The target is a putative single-stranded DNA binding protein from Rhodymeniophycidae.

Target sequence: MNKCIFTAQIVTSPKIFYLDKIALLQMILVIPNNKKGLSSYTLSSIVKGELAKDLFNTYQKNDFIIVEGFISIKKYQVKYNHLKKFNDRIKFLRIKINQIHPTSLKIK

Starting nanobody, numbered sequentially along the chain: EVQLVESGGGLVQAGGSLRLSCVASGIDIEDLIMAWYRQPPGNERDWVATIFDDLTDYADSVKGRFTVSRDNAKNTLYLQMNSLEPEDTATYYCWDAFFKIWGQGTLVTVSS

Folding the sequences together gives this model.
């Protein structure tokens, strides 16, 4: 079971989608690094249902939130169209968020 | 390299059926919002269907005739198209909402 709770910053404007009247919220989060040479970790996040509507109406890019959810590690390779090959594989964390806890800090 | 590759298009008579496939490579489609779009000749791309997990939604023009599904083990998105009409003639594209990646498209031609 990969259930986790952590503080993260919202780094993209949240995007909301409706599928058969069910709300889905998509946004990218960053976990602040504690100064051990890595600056941060990037998470792709998905929120489903009424929580998605609540978050869309409450938070915006740059806000800090405490997220609770299930995490997985995904890989993908990025190539650019202009023939300049970018060989790095990018790892990212995905989280399906079950609950958000407000923080005392909101940065706009 | 991240790619979405559609296949399964072709010529079919009205009332017929086709199943389109979109194989993803370099990206894991599990837990992504994925969609099918179509571009009729000389027109803009129109939304067809969207899927996330077990949730689906369809354009009114295809509801009841088309079914979107995915197989996460094969990293493949499907579009089952039944009761095809000449108005369904288009190039069909799969699309990823998070990275905004398009496939190359597969042509479906429905003859009367």
């Amino acid at each position: 079971m990969n259930k986790c709770i952590f503080t993260a910053q919202i780094v993209t404007s949240p995007k909301i989608f409706y599928l058969d009247k069910i709300a889905l919220l998509q946004m990218i989060l960053v976990i602040p690094n504690n100064k051990k040479g890595l600056s941060s970790y990037t998470l792709s996040s998905i929120v489903k249902g009424e929580l998605a509507k609540d978050l869309f109406n409450t938070y915006q890019k740059n806000d800090f939130i405490i997220v609770e959810g299930f995490i997985s590690i995904k890989k993908y390779q990025v190539k650019y169209n202009h023939l300049k090959k970018f060989n790095d594989r990018i790892k990212f964390l995905r989280i399906k968020i079950n609950q958000i806890h407000p923080t005392s800090l909101k940065i706009k | 390299e991240v790619q979405l590759v559609e296949s399964g298009g072709g010529l079919v008579q009205a009332g017929g059926s086709l199943r389109l496939s979109c194989v993803a490579s370099g990206i894991d489609i599990e837990d992504l919002i994925m969609a099918w779009y179509r571009q009729p000749p000389g027109n803009e791309r129109d939304w067809v269907a969207t899927i996330f997990d077990d949730l689906t939604d369809y354009a009114d023009s295809v509801k009841g005739r088309f079914t979107v599904s995915r197989d996460n083990a094969k990293n493949t998105l499907y579009l089952q198209m039944n009761s095809l009409e000449p108005e369904d003639t288009a190039t069909y594209y799969c699309w990823d909402a998070f990275f905004k990646i398009w496939g190359q498209g597969t042509l479906v031609t429905v003859s009367s």

All structures and effects on binding are model predictions, and none has been measured.

## Design 1

The first mutation is D to F at position 57, in CDR2, where the aspartate rests against target L19 and hydrogen-bonds to the backbone of target D20. This change greatly weakens predicted binding. The binder can no longer be placed reliably, possibly because the bulky ring cannot replace that hydrogen bond.

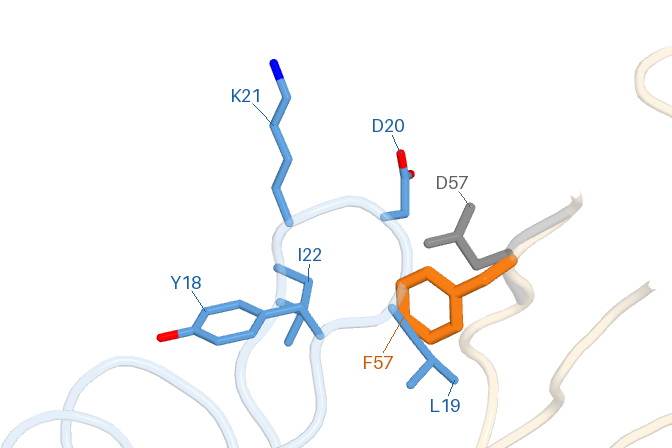
D (gray) to F (orange) at position 57, overlaid on the earlier pose, with target L19, D20 and neighbours in blue. Here and below, any dashes link polar atoms that lie close in one sampled model; the description keeps to bonds found in a majority of the models.

## Design 2

Binder I33, in CDR1, contacts a hydrophobic patch formed by F17, L24 and I46 on the target's strands. Following I to V at position 33, the binder is predicted to bind far more weakly. Its placement is uncertain, but the shorter valine may leave the patch underfilled.

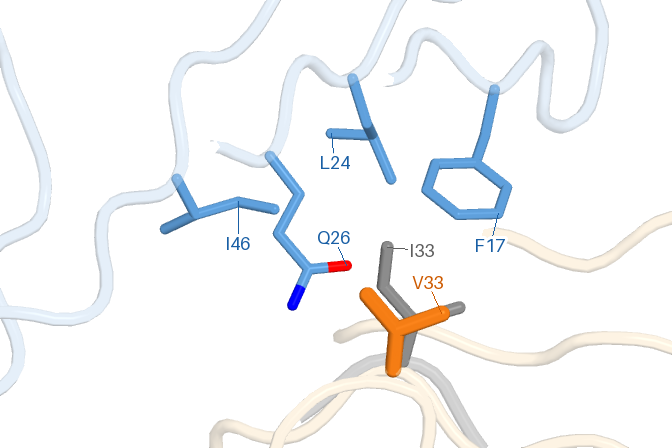
I to V at position 33, with target F17, L24, Q26 and I46.

## Design 3

D to G at position 57 removes the side chain that meets target L19 and D20. Carrying this mutation, the binder forms a weaker modelled interaction than the starting design. No reliable complex emerges; lost contacts and a more flexible backbone could both contribute.

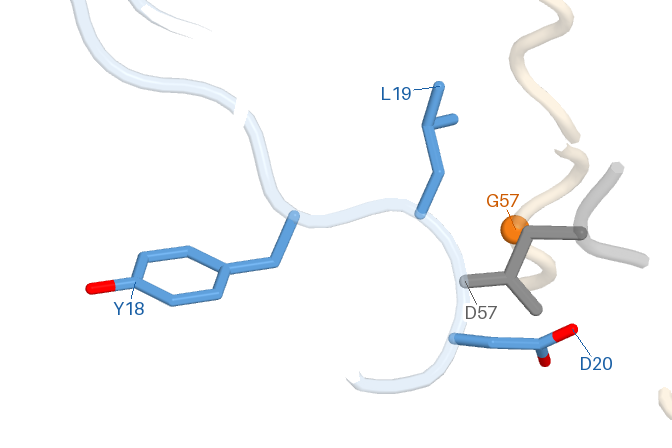
D to G at position 57, with target Y18, L19 and D20.

## Design 4

F to Y at position 52 adds a hydroxyl to a CDR2 ring lying against target L24 and I46. The model reports improved binding, and the mutation is carried forward. Tyrosine touches the same residues, so the contacts do not explain the gain.

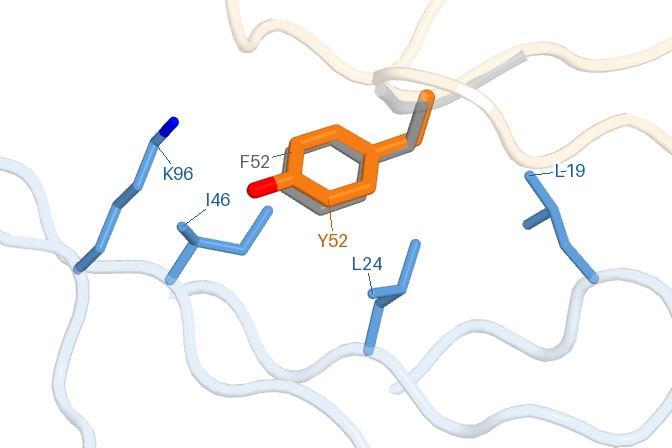
F to Y at position 52, with target L19, L24, I46 and K96.

## Design 5

D to E at position 53 lengthens a CDR2 side chain that has no consistent target contact. The variant roughly keeps the predicted strength of the best design so far and is not adopted. Glutamate forms salt bridges with target K48 and K96. Losses in CDR1 may offset them: binder D28 no longer rests against target K74, and binder E30 loses its backbone hydrogen bond to target R94.

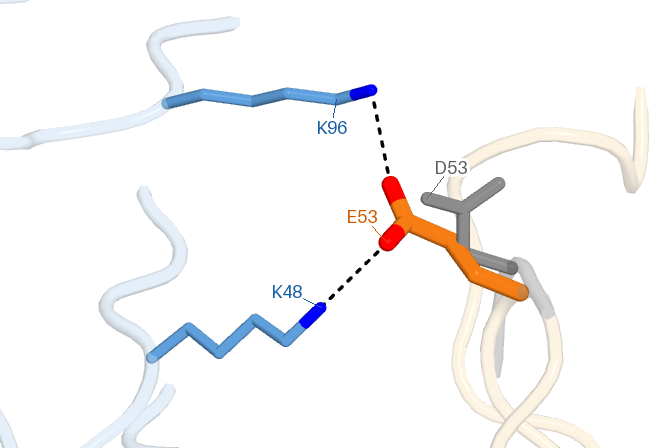
D to E at position 53, with target K48 and K96.

## Design 6

D to M at position 57 replaces the aspartate beside target L19 and D20 with a flexible, nonpolar residue. The mutation weakens predicted binding. Methionine still touches target L19, but the hydrogen bond to D20 is absent. Binder D28 also loses its salt bridge with target K74, while binder D31 gains a backbone hydrogen bond to target R94. Together with designs 1 and 3, this suggests that nonpolar contact alone cannot replace aspartate here.

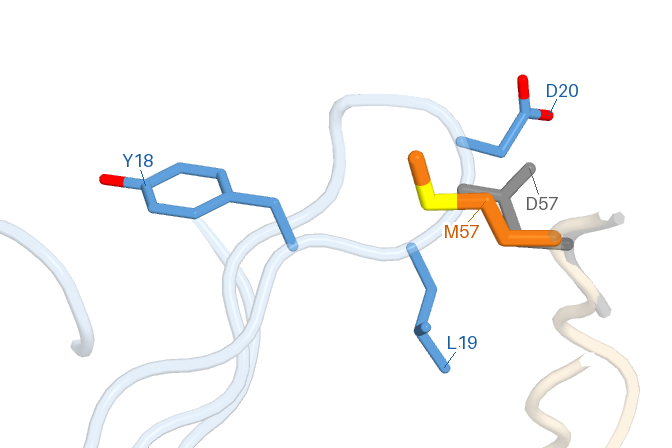
D to M at position 57, with target Y18, L19 and D20.

## Design 7

Binder L32, in CDR1, leans on target R94. Following L to E at position 32, the binder is expected to bind about as strongly as before, so leucine stays. Glutamate forms salt bridges with target K74 and R94, and nearby backbone hydrogen bonds rearrange. However, binder D28 loses its bridge to target K74, and binder I33 loses contact with target I46. The added acid seems to trade one set of interactions for another.

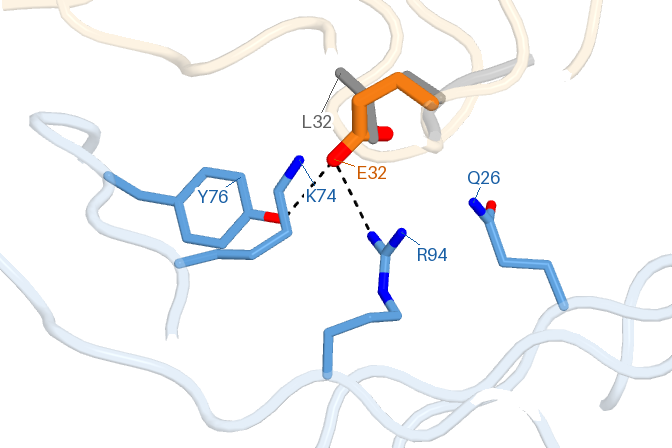
L to E at position 32, with target Q26, K74, Y76 and R94.

## Design 8

A to V at position 97 enlarges a CDR3 residue that touches target F17 and makes a backbone hydrogen bond to target Q26. The computed result is impaired binding. Valine keeps the F17 contact but not the hydrogen bond, perhaps because its branched side chain displaces the backbone. A new salt bridge between binder D54 and target K48 apparently does not compensate.

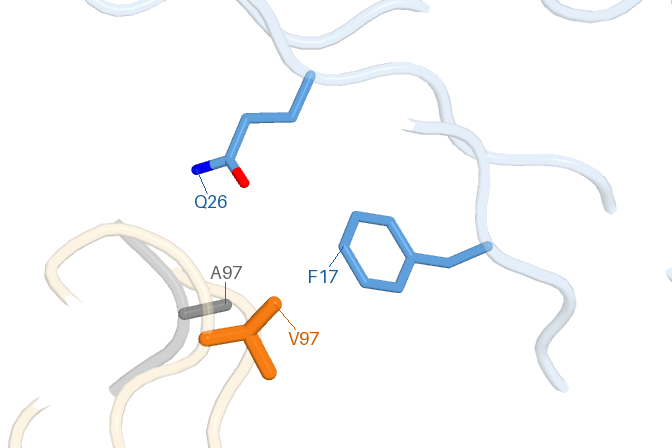
A to V at position 97, with target F17 and Q26.

## Design 9

G to V at position 26 alters a CDR1 residue whose backbone hydrogen-bonds to that of target Q77. The modelled interaction holds about the same strength, and glycine is retained. Valine lacks that bond and only grazes target Y76, Q77 and V78, suggesting that the bond contributes little.

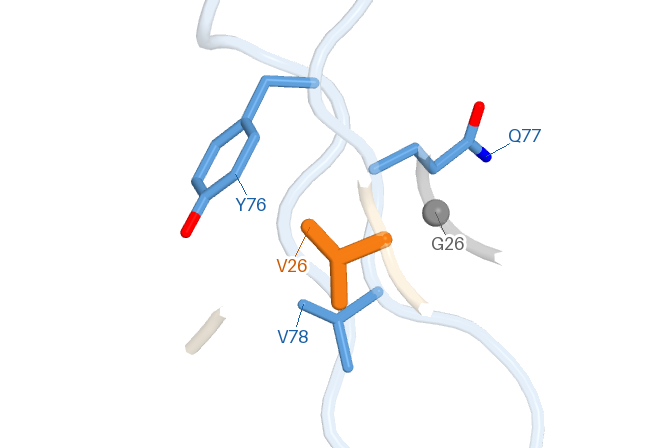
G to V at position 26, with target Y76, Q77 and V78.

## Design 10

F to L at position 98 removes a CDR3 ring that contacts target Q26, I28, S44 and Y76. This mutation strengthens predicted binding and joins Y52 in the best design so far. Leucine sits against target S44 and F92. A smaller, more adaptable hydrophobic side chain may fit this surface more easily, although the contacts alone do not establish why.

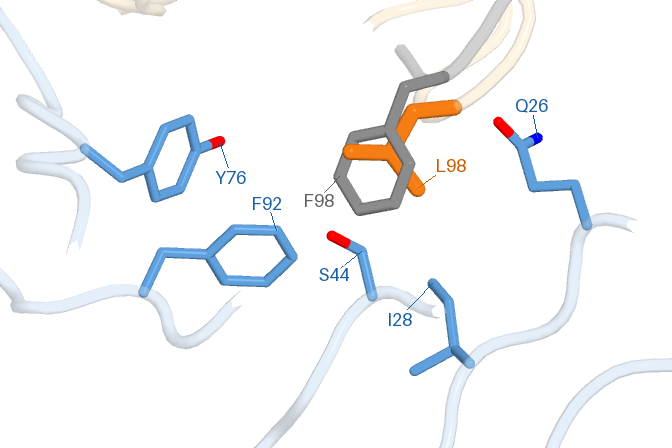
F to L at position 98, with target Q26, I28, S44, Y76 and F92.

## Design 11

This design combines L to D at position 32 with D to S at position 57, where the old residues touch target R94 and L19, respectively. Following both mutations, the binder is predicted to bind more weakly. Binder D32 forms salt bridges with target K74 and R94, and binder S57 stays against target L19. Among other shifts, binder E30 loses its bridge to target K74, and binder A97 leaves target F17. Neighbouring acids may compete for the same partners, but neither mutation can be blamed alone.

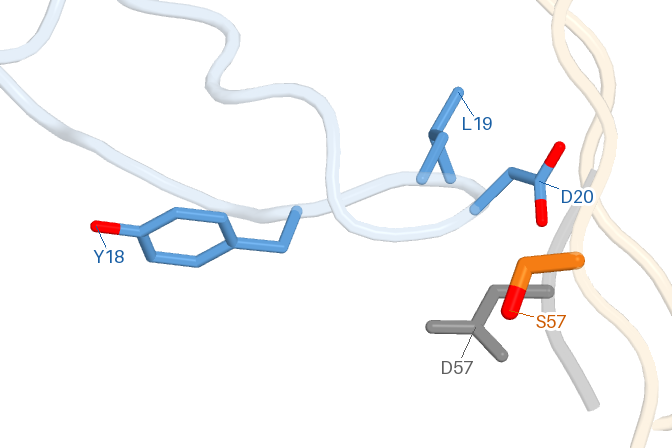
D to S at position 57, with target Y18, L19 and D20.

## Design 12

G to K at position 26 is paired with L to Q at position 55. The glycine bonds to the backbone of target Q77, and the CDR2 leucine contacts target L19 and I22. Carrying both mutations, the binder forms a weaker predicted interaction than the best design so far. The lysine only brushes target Q77 and K79, while the glutamine contacts target L19 and D20 and hydrogen-bonds to the L19 backbone. The binder shifts, and its D31 switches salt-bridge partner from target K96 to R94. Either mutation could cause this apparently unfavorable movement.

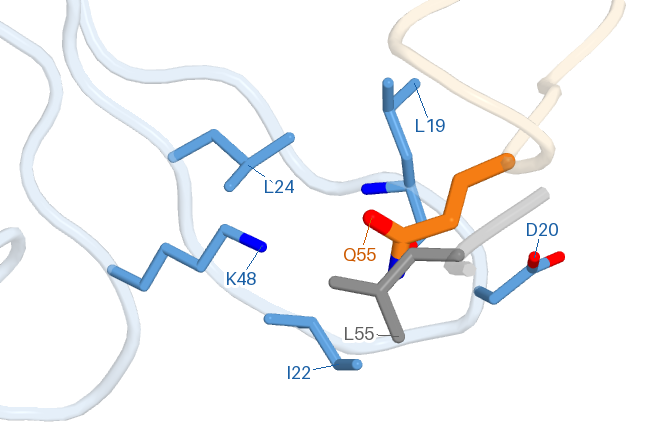
L to Q at position 55, with target L19, D20, I22, L24 and K48.

## Design 13

Y to F at position 52 removes the hydroxyl from the ring beside target L24 and I46. The model predicts impaired binding. Phenylalanine keeps both contacts, and others even appear elsewhere with target Q26 and F92. The preference for tyrosine agrees with design 4, again without an explanation in the contacts.

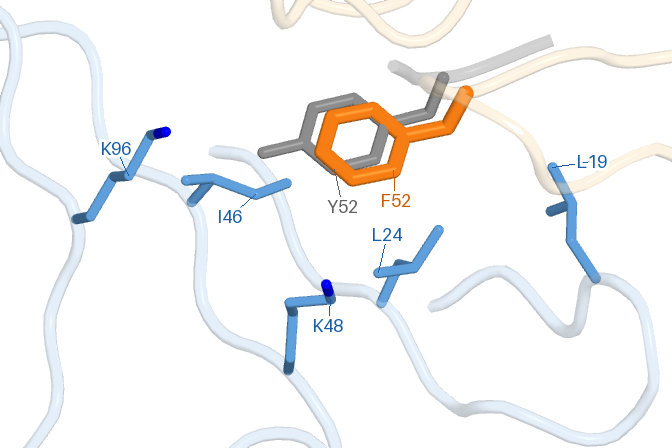
Y to F at position 52, with target L24, I46 and nearby residues.

## Design 14

I to S at position 33 replaces the side chain covering target F17, L24 and I46. The variant's computed interaction loses a great deal of strength. No dependable binding arrangement is found. As valine also fares badly, the patch probably needs isoleucine's bulk and shape as well as its hydrophobicity.

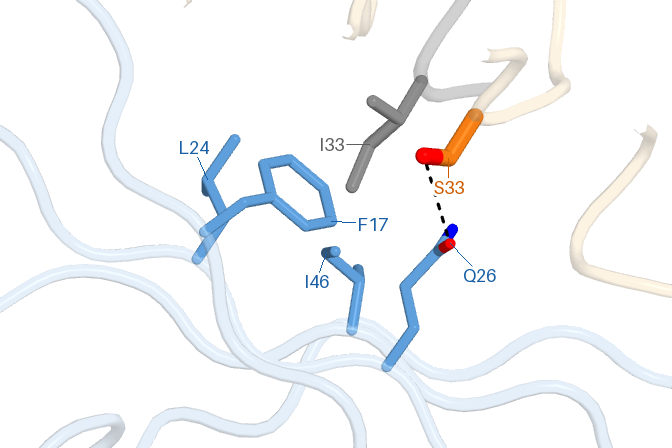
I to S at position 33, with target F17, L24, Q26 and I46.

## Design 15

Y to W at position 52 enlarges the ring that meets target L24 and I46. It leaves predicted binding about as it is, so tyrosine remains. Tryptophan keeps both contacts and reaches target K48, while binder G26 loses its backbone bond to target Q77. Tyrosine and tryptophan are both larger than phenylalanine and carry a polar group, which may suit a hydrophobic patch bordered by lysines.

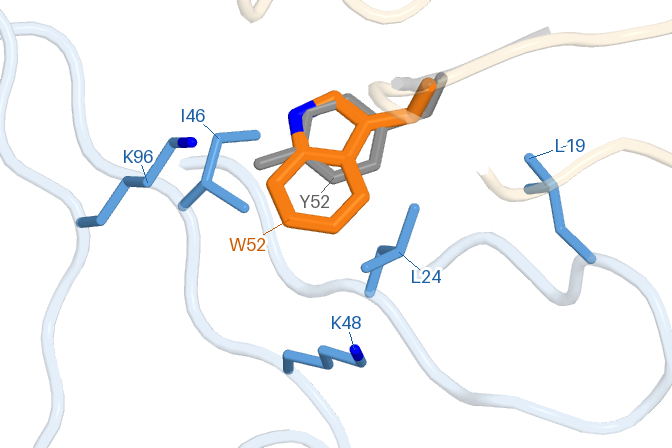
Y to W at position 52, with target L19, L24, I46, K48 and K96.

## Design 16

D to S at position 57 accompanies L to F at position 98. The aspartate touches target L19, and the leucine touches target S44 and F92. After these mutations, the binder is expected to bind more weakly. Both new residues keep those contacts and phenylalanine adds target I28, but binder E30 loses its salt bridge with target K74. The result fits the earlier preferences for binder D57 and L98 without separating their effects.

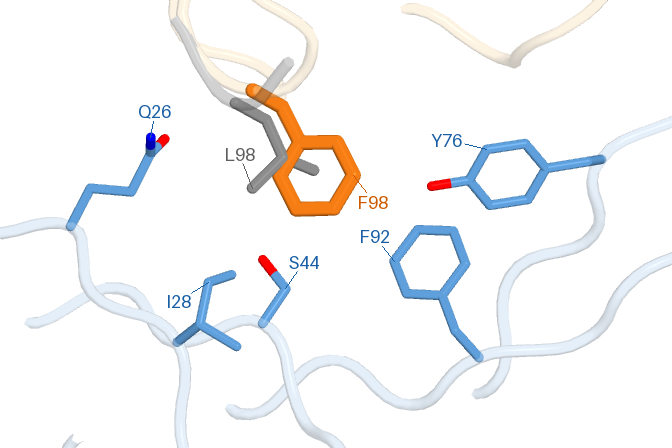
L to F at position 98, with target Q26, I28, S44, Y76 and F92.

## Design 17

D to E at position 53 is combined with F to V at position 99. The aspartate has no lasting target contact, and the CDR3 phenylalanine lies against target Y76. With this pair, the binder forms a stronger predicted interaction than the best design so far, and both mutations are kept.

Binder E53 forms a salt bridge with target K96. Binder V99, V2 and I27 gather around target V78, and binder D28 hydrogen-bonds to the backbone of target K75. Binder G26 loses its bond to target Q77, and binder L98 leaves target F92. Since E53 alone changes little in design 5, repacking around this target loop may underlie the gain. However, that design has a different background, and V99 is never tested alone.

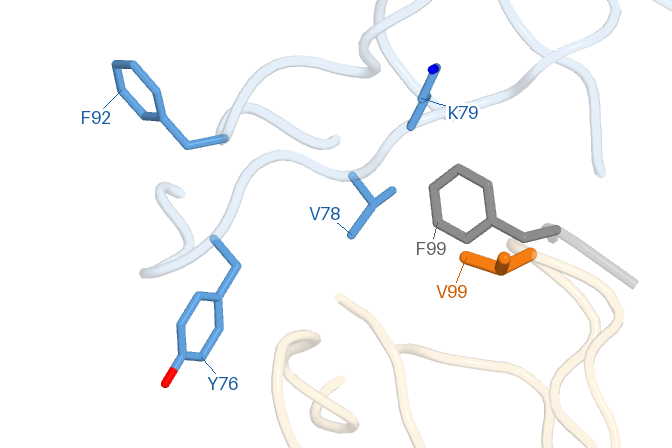
F to V at position 99, with target Y76, V78, K79 and F92.

## What the predictions favor

Design 17 is the best overall. It carries Y52, E53, L98 and V99, and its predicted binding is far better than that of the starting nanobody, with a confidently modelled interface.

Final sequence: EVQLVESGGGLVQAGGSLRLSCVASGIDIEDLIMAWYRQPPGNERDWVATIYEDLTDYADSVKGRFTVSRDNAKNTLYLQMNSLEPEDTATYYCWDALVKIWGQGTLVTVSS

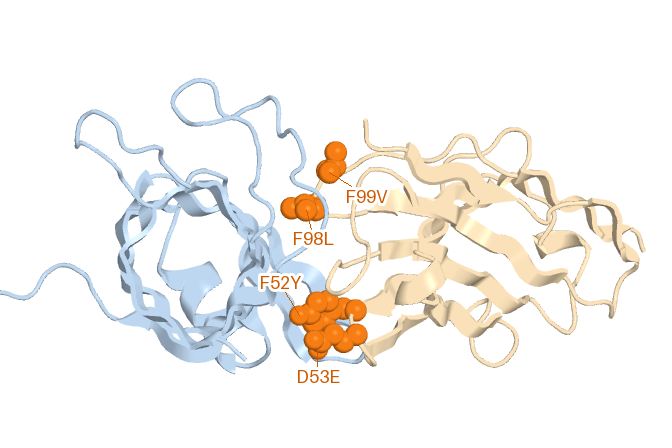
The final complex, with the target pale blue, the binder pale orange and the side chains that differ from the start as orange spheres.

On the target's strands, the predictions favor a close hydrophobic fit. Binder position 33 is best as isoleucine, covering target F17, L24 and I46, with tyrosine or tryptophan beside it at position 52. Binder L55 and D57 flank target L19, and the aspartate also bonds to the backbone of target D20. In CDR3, modest nonpolar side chains are favored: alanine at 97 by target F17 and Q26, leucine at 98, which ends up against target I90, and valine at 99 by target V78, at least when paired with binder E53.

Binder acids E30, D31 and E53 complement target K74 and K96, but another acid at position 32 brings no predicted gain. The predictions argue against shrinking binder I33, replacing D57, enlarging A97 to valine or returning to phenylalanine at position 52 or 98.